The starting design is a 93-residue helical minibinder, and it has no reliably modelled position on its target, a bacterial BRCT domain-containing protein. All structures and binding changes here come from computation, not laboratory measurement.

Target sequence: MKDSYLVSDIFDNLSFVFTGSLEKLKRNDAKNIVELNGGRVSSSVSKNTSFLVAGSSAGSKLKKAQELGVKVITEFDFLKMIENE

Starting design: SRILTFKELVARKEPVNLLFYYALDLAKGEDRKIAERQAEAADFVFEQLFDAKDEKGYITKREARRAQNALKKSLKFLKVFLPEQEAKNKLNN

Folding the sequences together gives this model.
Amino acid sequence: MKDSYLVSDIFDNLSFVFTGSLEKLKRNDAKNIVELNGGRVSSSVSKNTSFLVAGSSAGSKLKKAQELGVKVITEFDFLKMIENE
Amino acid sequence: SRILTFKELVARKEPVNLLFYYALDLAKGEDRKIAERQAEAADFVFEQLFDAKDEKGYITKREARRAQNALKKSLKFLKVFLPEQEAKNKLNN
């Protein structure tokens, strides 16, 4: 039925934080994509964060990710991760 | 002052981010924690703004005003904080 998609596991055990203004995705849509593919989304950056997805005008979360050594990627990079089927 | 658009608010946040980065680089100890809390407060407002923006990029008047007030508060803080930190750092010369 239209309510079901096969859930992939490409983000299994991965956690994401989104910050700043995204160009293509609404923040809620980005969250849903992560969760549909087995990942988790958090509002704060920690040492356990897998990726910070930084849009324009990313604030102190970007600086914190850099200080904690969290991998920072762009929205384009994020979309490329889901582009592979 | 007039109500700013989403695009104008994002553009005005960028230099505030840079000033906070500079403040965090200058400040030590408790002063750095104070600057961190101020940056986080402004960022919290803007993250809510980013979440609230509709599919066409529009925001409500209330949302815009909250973001404008957050920018004003940040600049008021930085106007005092940065010269104080620069003066403290001169003692090391």

Every mutation is in the binder, and each mutant is compared with the reference, the best design so far.

What happens with Glu14Ser in helix 1 and Asp43Lys in helix 2?

Prediction: The mutant is predicted to bind more weakly. Two acids are lost and a base is added, but neither design docks convincingly, so contacts cannot explain the difference. The start remains the reference.

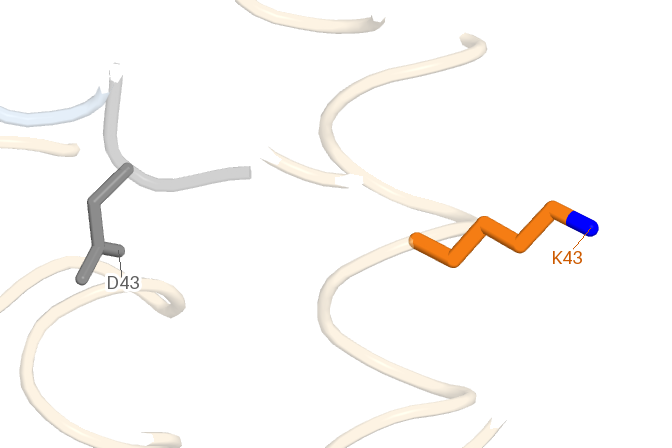
Asp43Lys, with the old binder laid onto the new pose and the old side chain gray, the new orange and target residues blue, though none is close enough to appear here. Throughout, dashed lines are the polar contacts of just the one model drawn; the text counts only contacts that most of the models share.

How does Asn17Asp in helix 1 fare alongside Leu82Ile in helix 3?

Prediction: The pair is predicted to strengthen binding greatly, and both mutations enter the reference. A defined pose emerges, with Asp17 hydrogen bonding to the backbone of target Gly59. A carboxylate accepts such bonds more strongly than an amide, which may help. Ile82 makes no lasting target contact, though its contribution cannot be separated.

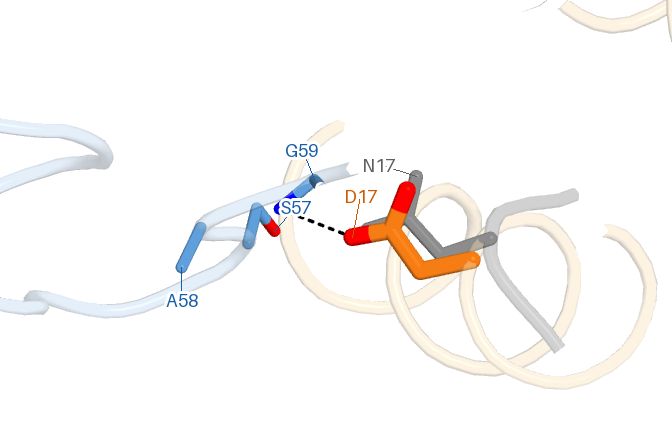
Asn17Asp with target Ser57, Ala58 and Gly59.

What does Lys53Tyr do in helix 2?

Prediction: This mutant is predicted to bind much more tightly and becomes the reference. Neither side chain steadily touches the target, so the effect seems indirect. Elsewhere, binder Glu14 now rests against target Ser56 and hydrogen bonds to the Ser57 backbone, while binder Asp17 settles against target Ser57.

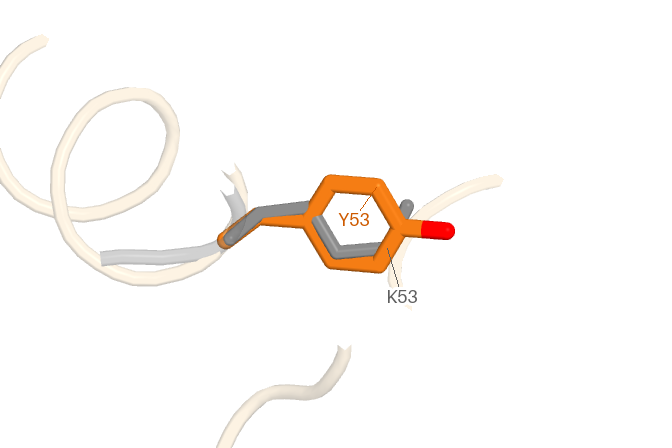
Lys53Tyr, with no target residue near enough to draw.

What follows from Tyr21Gln in helix 1 with Asp54Trp in helix 2?

Prediction: Binding is predicted to weaken sharply, and the pose becomes uncertain. Tyr21 lay against target Gly59, Leu62 and Lys63, hydrogen bonding to the Gly59 backbone. Asp54 touched target Lys26 and bonded to the Arg27 backbone. Glutamine lacks the broad ring and tryptophan lacks the carboxylate, so either could be responsible.

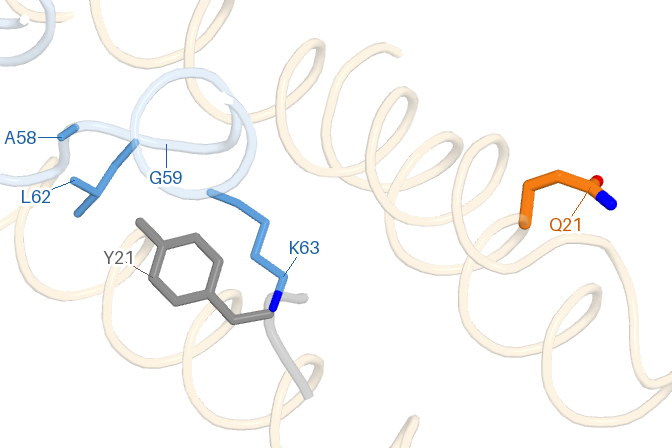
Tyr21Gln laid onto the earlier pose, with target Ala58, Gly59, Leu62 and Lys63.

How does the binder respond to Asp43Asn in helix 2?

Prediction: It is predicted to bind far more weakly. Asp43 sat against target Gly59 and hydrogen bonded to both the backbone and side chain of Ser60, whereas the mutant finds no dependable pose. Asparagine is nearly the same size, suggesting that this site needs the charge or both accepting oxygens.

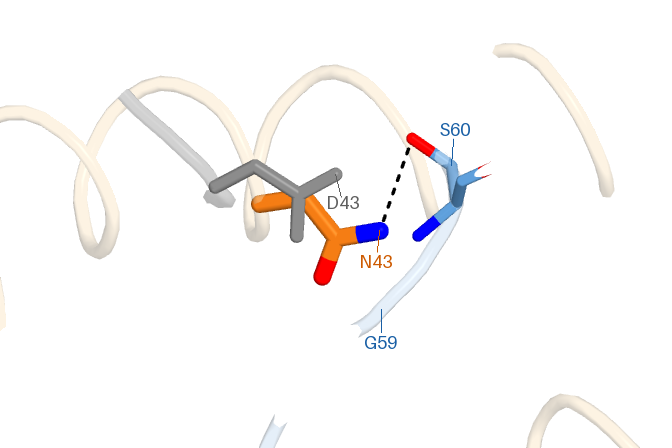
Asp43Asn with target Gly59 and Ser60.

And what of Asp54Glu, in the same helix?

Prediction: A large loss of binding is predicted, with no settled pose. Glutamate keeps the charge but adds a carbon, which probably misplaces the carboxylate that met the backbone of target Arg27, beside Lys26. Reach appears to matter here.

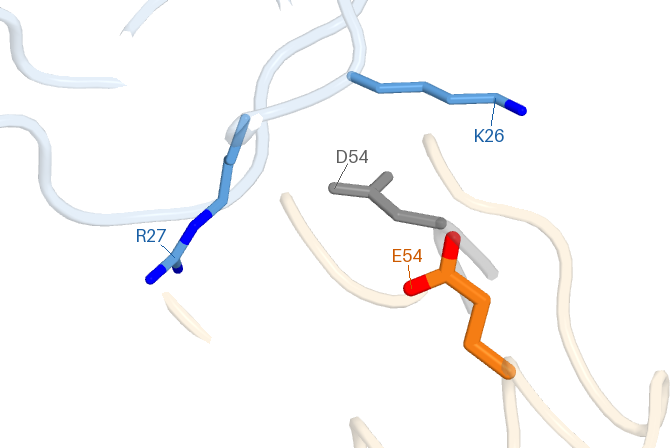
Asp54Glu laid onto the earlier pose, with target Lys26 and Arg27.

What comes of Asp25Ile in helix 1 plus Asp51Asn in helix 2?

Prediction: Together they are predicted to weaken binding greatly, leaving the docking unresolved. Asp25 formed a salt bridge with target Lys63, and Asp51 with target Arg27. Neutral replacements can form neither, although the cost of each is unknown.

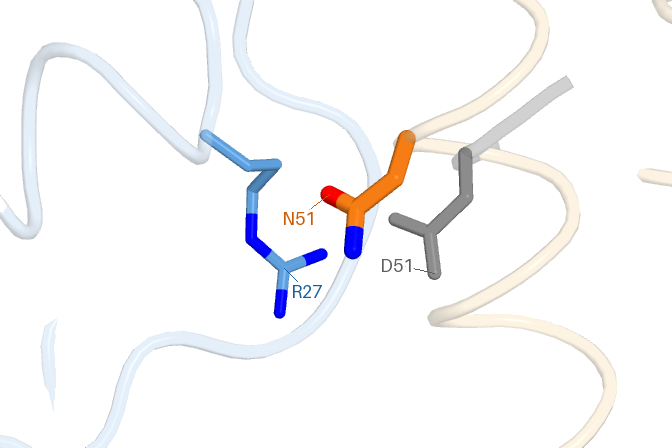
Asp51Asn with target Arg27.

Where do Val10Thr in helix 1 and Glu40Tyr in helix 2 lead?

Prediction: They lead to much weaker predicted binding and an unreliable pose. Val10 nestled against target Ser21 and used its backbone to hydrogen bond with Ser57, while Glu40 only grazed target Ser60. Threonine's hydroxyl may spoil the packing, or tyrosine may crowd the interface edge.

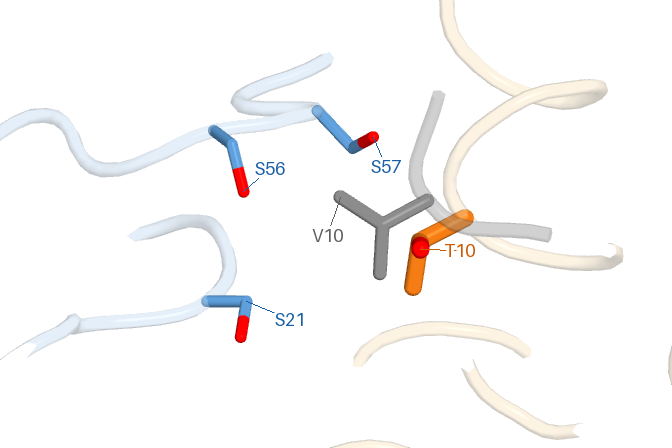
Val10Thr with target Ser21, Ser56 and Ser57.

What is the effect of Glu14Ser with Leu24Phe, both in helix 1?

Prediction: The mutant is predicted to bind more tightly, and both mutations are carried forward. Glu14 touched target Ser56 and bonded to the Ser57 backbone. Ser14 instead hydrogen bonds with Ser57 through both backbone and side-chain atoms. Leu24 touched target Lys63, and the broader Phe24 reaches Ser60 too. Either closer fit may outweigh the contact that binder Tyr21 loses with target Leu62.

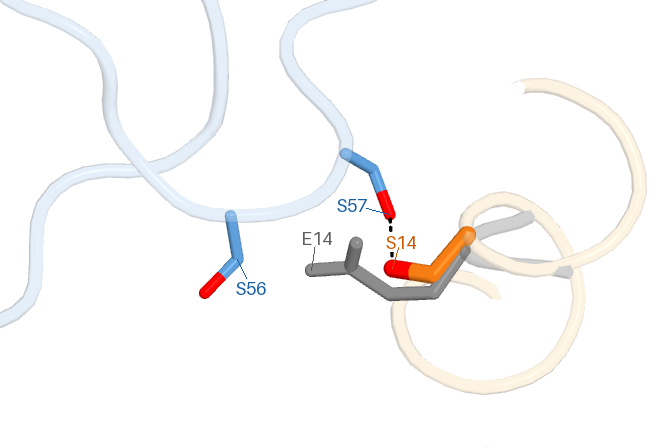
Glu14Ser with target Ser56 and Ser57.

How do Asp17Ala in helix 1 and Asp43Ile in helix 2 play out?

Prediction: Predicted binding falls steeply, and no clear pose remains. Asp17 hydrogen bonded to the backbone of target Gly59, and Asp43 to target Ser60. Hydrocarbon side chains cannot make those bonds, so this loop probably loses its polar partners.

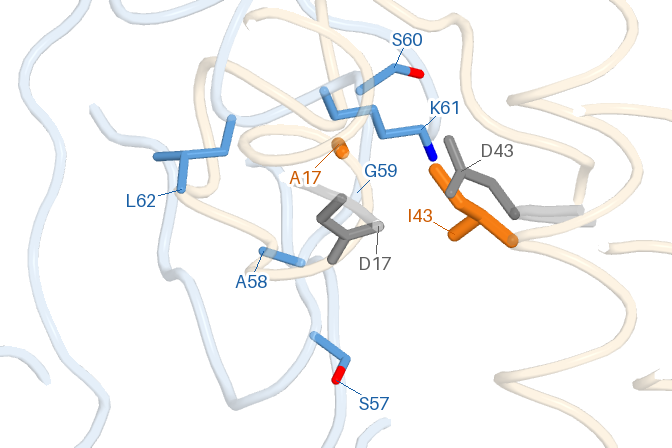
Asp43Ile and Asp17Ala laid onto the earlier pose, with the target stretch from Ser57 to Leu62.

What about Ser14Glu and Tyr22Arg in helix 1?

Prediction: Binding is predicted to stay about the same, so the reference stands. Glu14 keeps a backbone hydrogen bond to target Ser57 but gives up serine's additional bond, and binder Val10 loses touch with target Ser21. Neither residue at position 22 holds a target contact. This hints that Phe24 supplied the earlier gain, though Arg22 could be masking a cost.

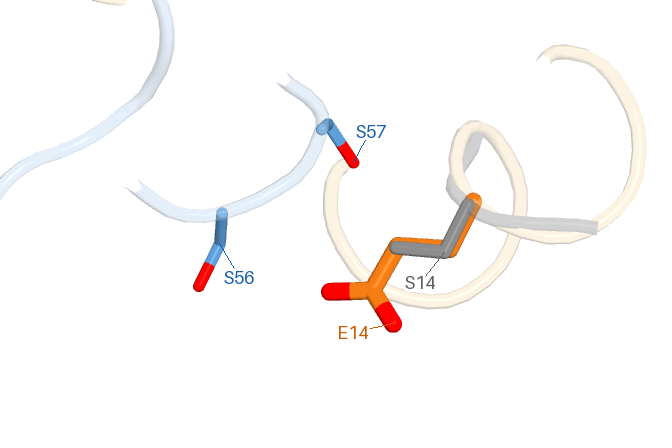
Ser14Glu with target Ser56 and Ser57.

How does Ala11Gly in helix 1 combine with Glu40Lys in helix 2?

Prediction: This mutant is predicted to bind much more weakly, without a trustworthy pose. Ala11 had no steady target contact and Glu40 merely brushed target Ser60, so lost contacts explain little. Glycine may loosen the helix, or lysine may be repelled by the target's basic residues.

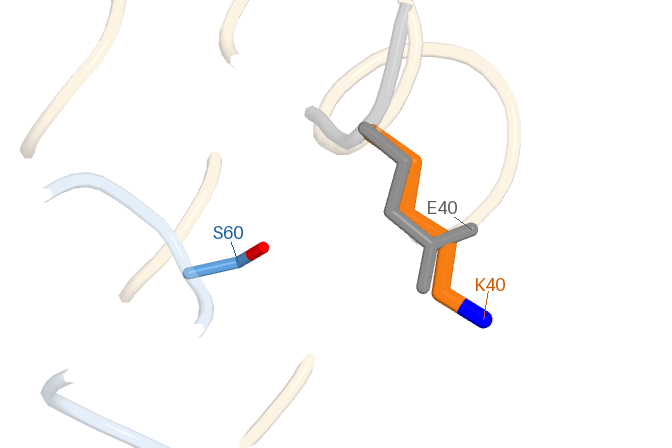
Glu40Lys laid onto the earlier pose, with target Ser60.

And if Ala11Gly is paired with Ser14Glu?

Prediction: The combination is predicted to weaken binding severely, and the docking becomes doubtful. Ser14's bonds to target Ser57 are at stake, but glutamate was tolerated there alongside Arg22. Suspicion therefore falls on Gly11, which may make helix 1 too flexible between the contacting residues Val10 and Ser14.

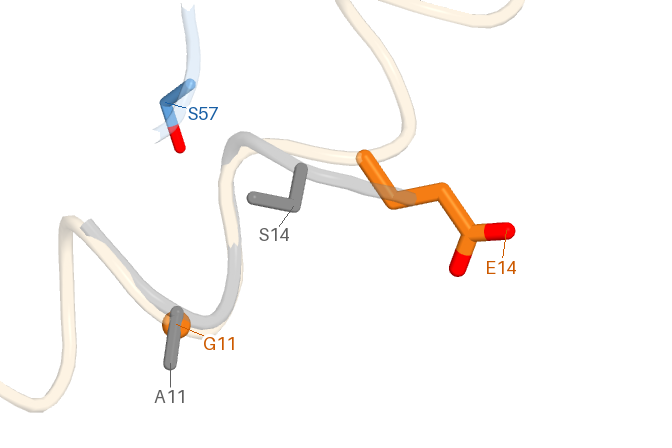
Ser14Glu and Ala11Gly laid onto the earlier pose, with target Ser57.

What results from Asp25Ile in helix 1 with Asp54Glu in helix 2?

Prediction: Much weaker binding is expected, with no firm pose. Isoleucine removes a possible repulsion from target Glu67, but also the salt bridge to Lys63. Asp54Glu, beside target Lys26 and Arg27, was already costly alone, so this says little about position 25.

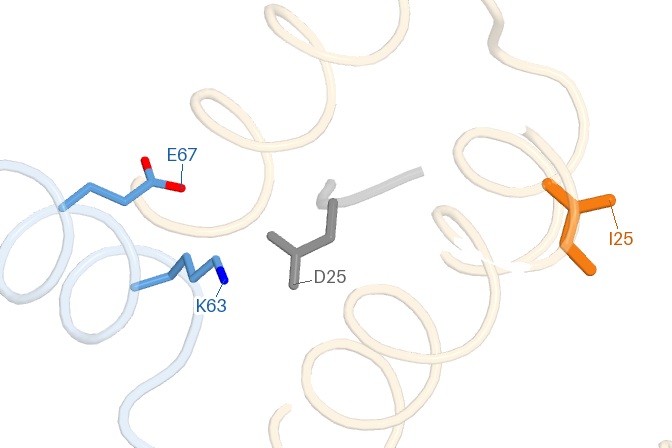
Asp25Ile laid onto the earlier pose, with target Lys63 and Glu67.

How does helix 1 take Phe6Tyr and Asp17Phe?

Prediction: The mutant is predicted to bind far more weakly and has no assured placement. Phe6 only skimmed target Ser21, and tyrosine adds just a hydroxyl. The likelier cause is the bulky ring at position 17, which cannot replace aspartate's hydrogen bond to the backbone of target Gly59.

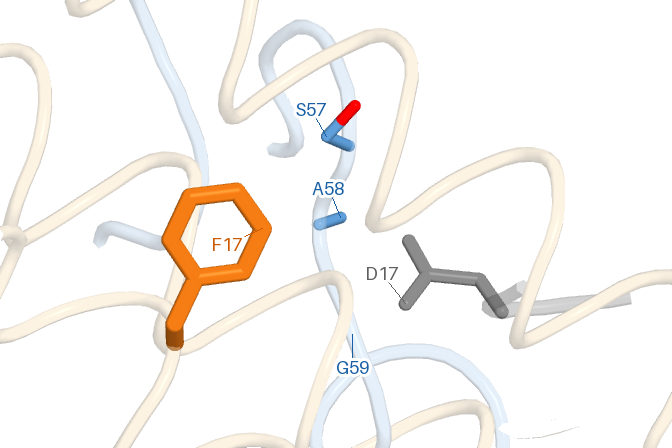
Asp17Phe laid onto the earlier pose, with target Ser57, Ala58 and Gly59.

What does Ala87Lys bring to helix 3?

Prediction: It is predicted to weaken binding substantially, and the pose is no longer secure. Ala87 made no persistent contact with the target, so the interface offers no explanation. A long, charged side chain might disturb the binder's own fold.

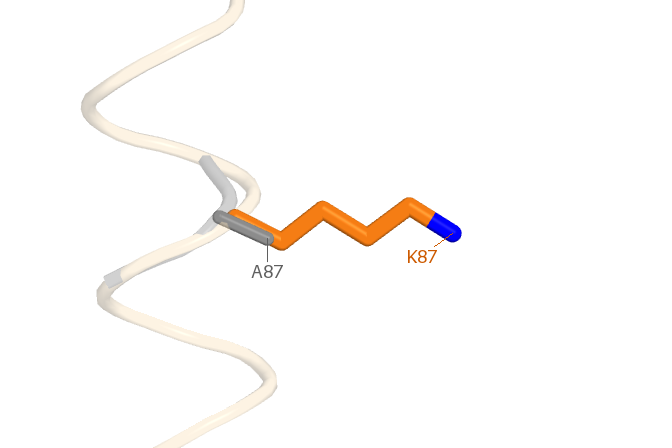
Ala87Lys laid onto the earlier pose, with no target residue near enough to draw.

What happens when Asp17Asn in helix 1 accompanies Ala41Ser in helix 2?

Prediction: Predicted binding drops a long way, and the pose is unclear. Restoring the original amide may weaken the bond to the backbone of target Gly59, consistent with every other design lacking Asp17. Ala41 had no regular target contact, but serine suits helices less well and could share the blame.

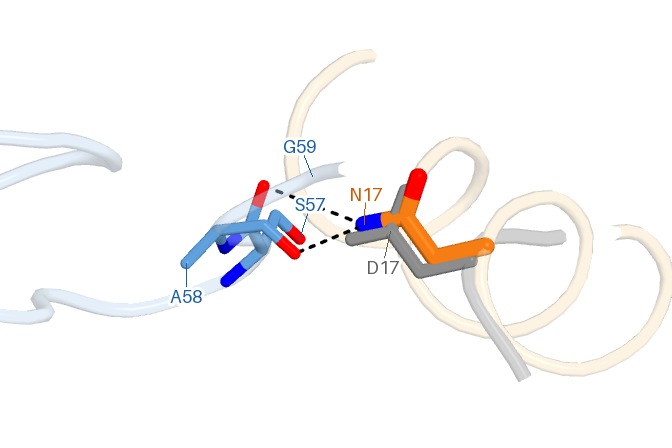
Asp17Asn with target Ser57, Ala58 and Gly59.

How does Phe44Arg fare in helix 2?

Prediction: This mutant is predicted to bind much more weakly, with no convincing pose. Phe44 held no target contact, so the cause is uncertain. Arginine may upset packing within the binder or offset the charge of its neighbours Asp43 and Glu47.

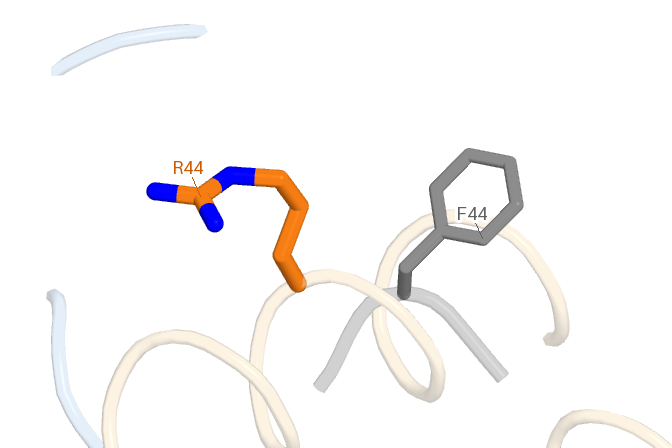
Phe44Arg, with no target residue near enough to draw.

What does Phe50Leu do in that helix?

Prediction: The mutation is predicted to weaken binding greatly, and the binder loses its defined placement. Phe50 lay across target Gly20, Ser21 and Arg27. Leucine is also hydrophobic, but probably cannot cover this patch as a flat ring does.

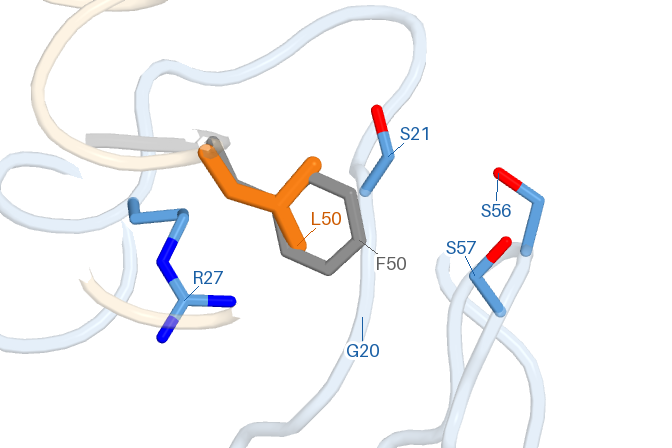
Phe50Leu with target Gly20, Ser21, Arg27, Ser56 and Ser57.

The best design overall carries Glu14Ser, Asn17Asp, Leu24Phe, Lys53Tyr and Leu82Ile. It has a confidently modelled interface and is predicted to bind far more tightly than the start.

Final design: SRILTFKELVARKSPVDLLFYYAFDLAKGEDRKIAERQAEAADFVFEQLFDAYDEKGYITKREARRAQNALKKSLKFLKVFIPEQEAKNKLNN

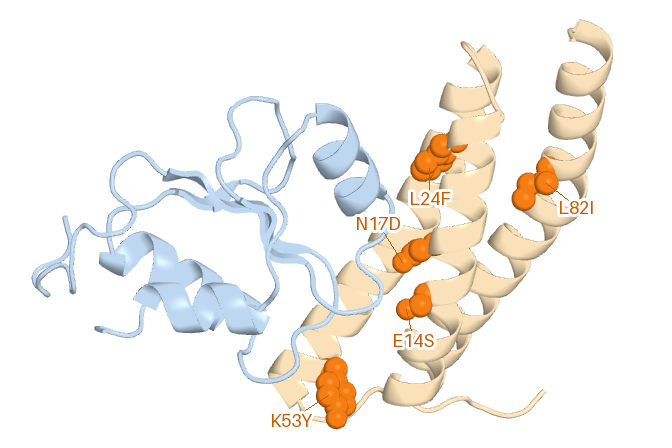
The final complex, with the target pale blue, the binder pale orange and side chains that differ from the start as orange spheres.

For this target, the predictions favor short acids that meet its backbone: binder Asp17 at target Gly59, Asp43 at Ser60 and Asp54 at Arg27. Single mutations support the need for charge at position 43 and short reach at 54, while the case for 17 rests on paired changes. Salt bridges complete the polar pattern, joining binder Glu47 and Asp51 to target Arg27, binder Asp25 to target Lys63, and binder Arg32 to target Glu67. Glu47 also hydrogen bonds to target Thr19 and Gly20, though it and Arg32 were never varied.

The predictions also favor aromatic rings, with binder Phe50 over target Gly20, Ser21 and Arg27, and binder Tyr21 and Phe24 along the target stretch from Gly59 to Lys63. Binder Val10, Lys13 and Ser14 line target Ser57, and position 14 appears to accept either serine or glutamate. They argue against neutralizing the interface acids, lengthening Asp54, shrinking the rings or putting glycine at position 11. Residues without steady target contacts need care too, since the predictions favor tyrosine at binder position 53 and disfavor arginine at 44 and lysine at 87.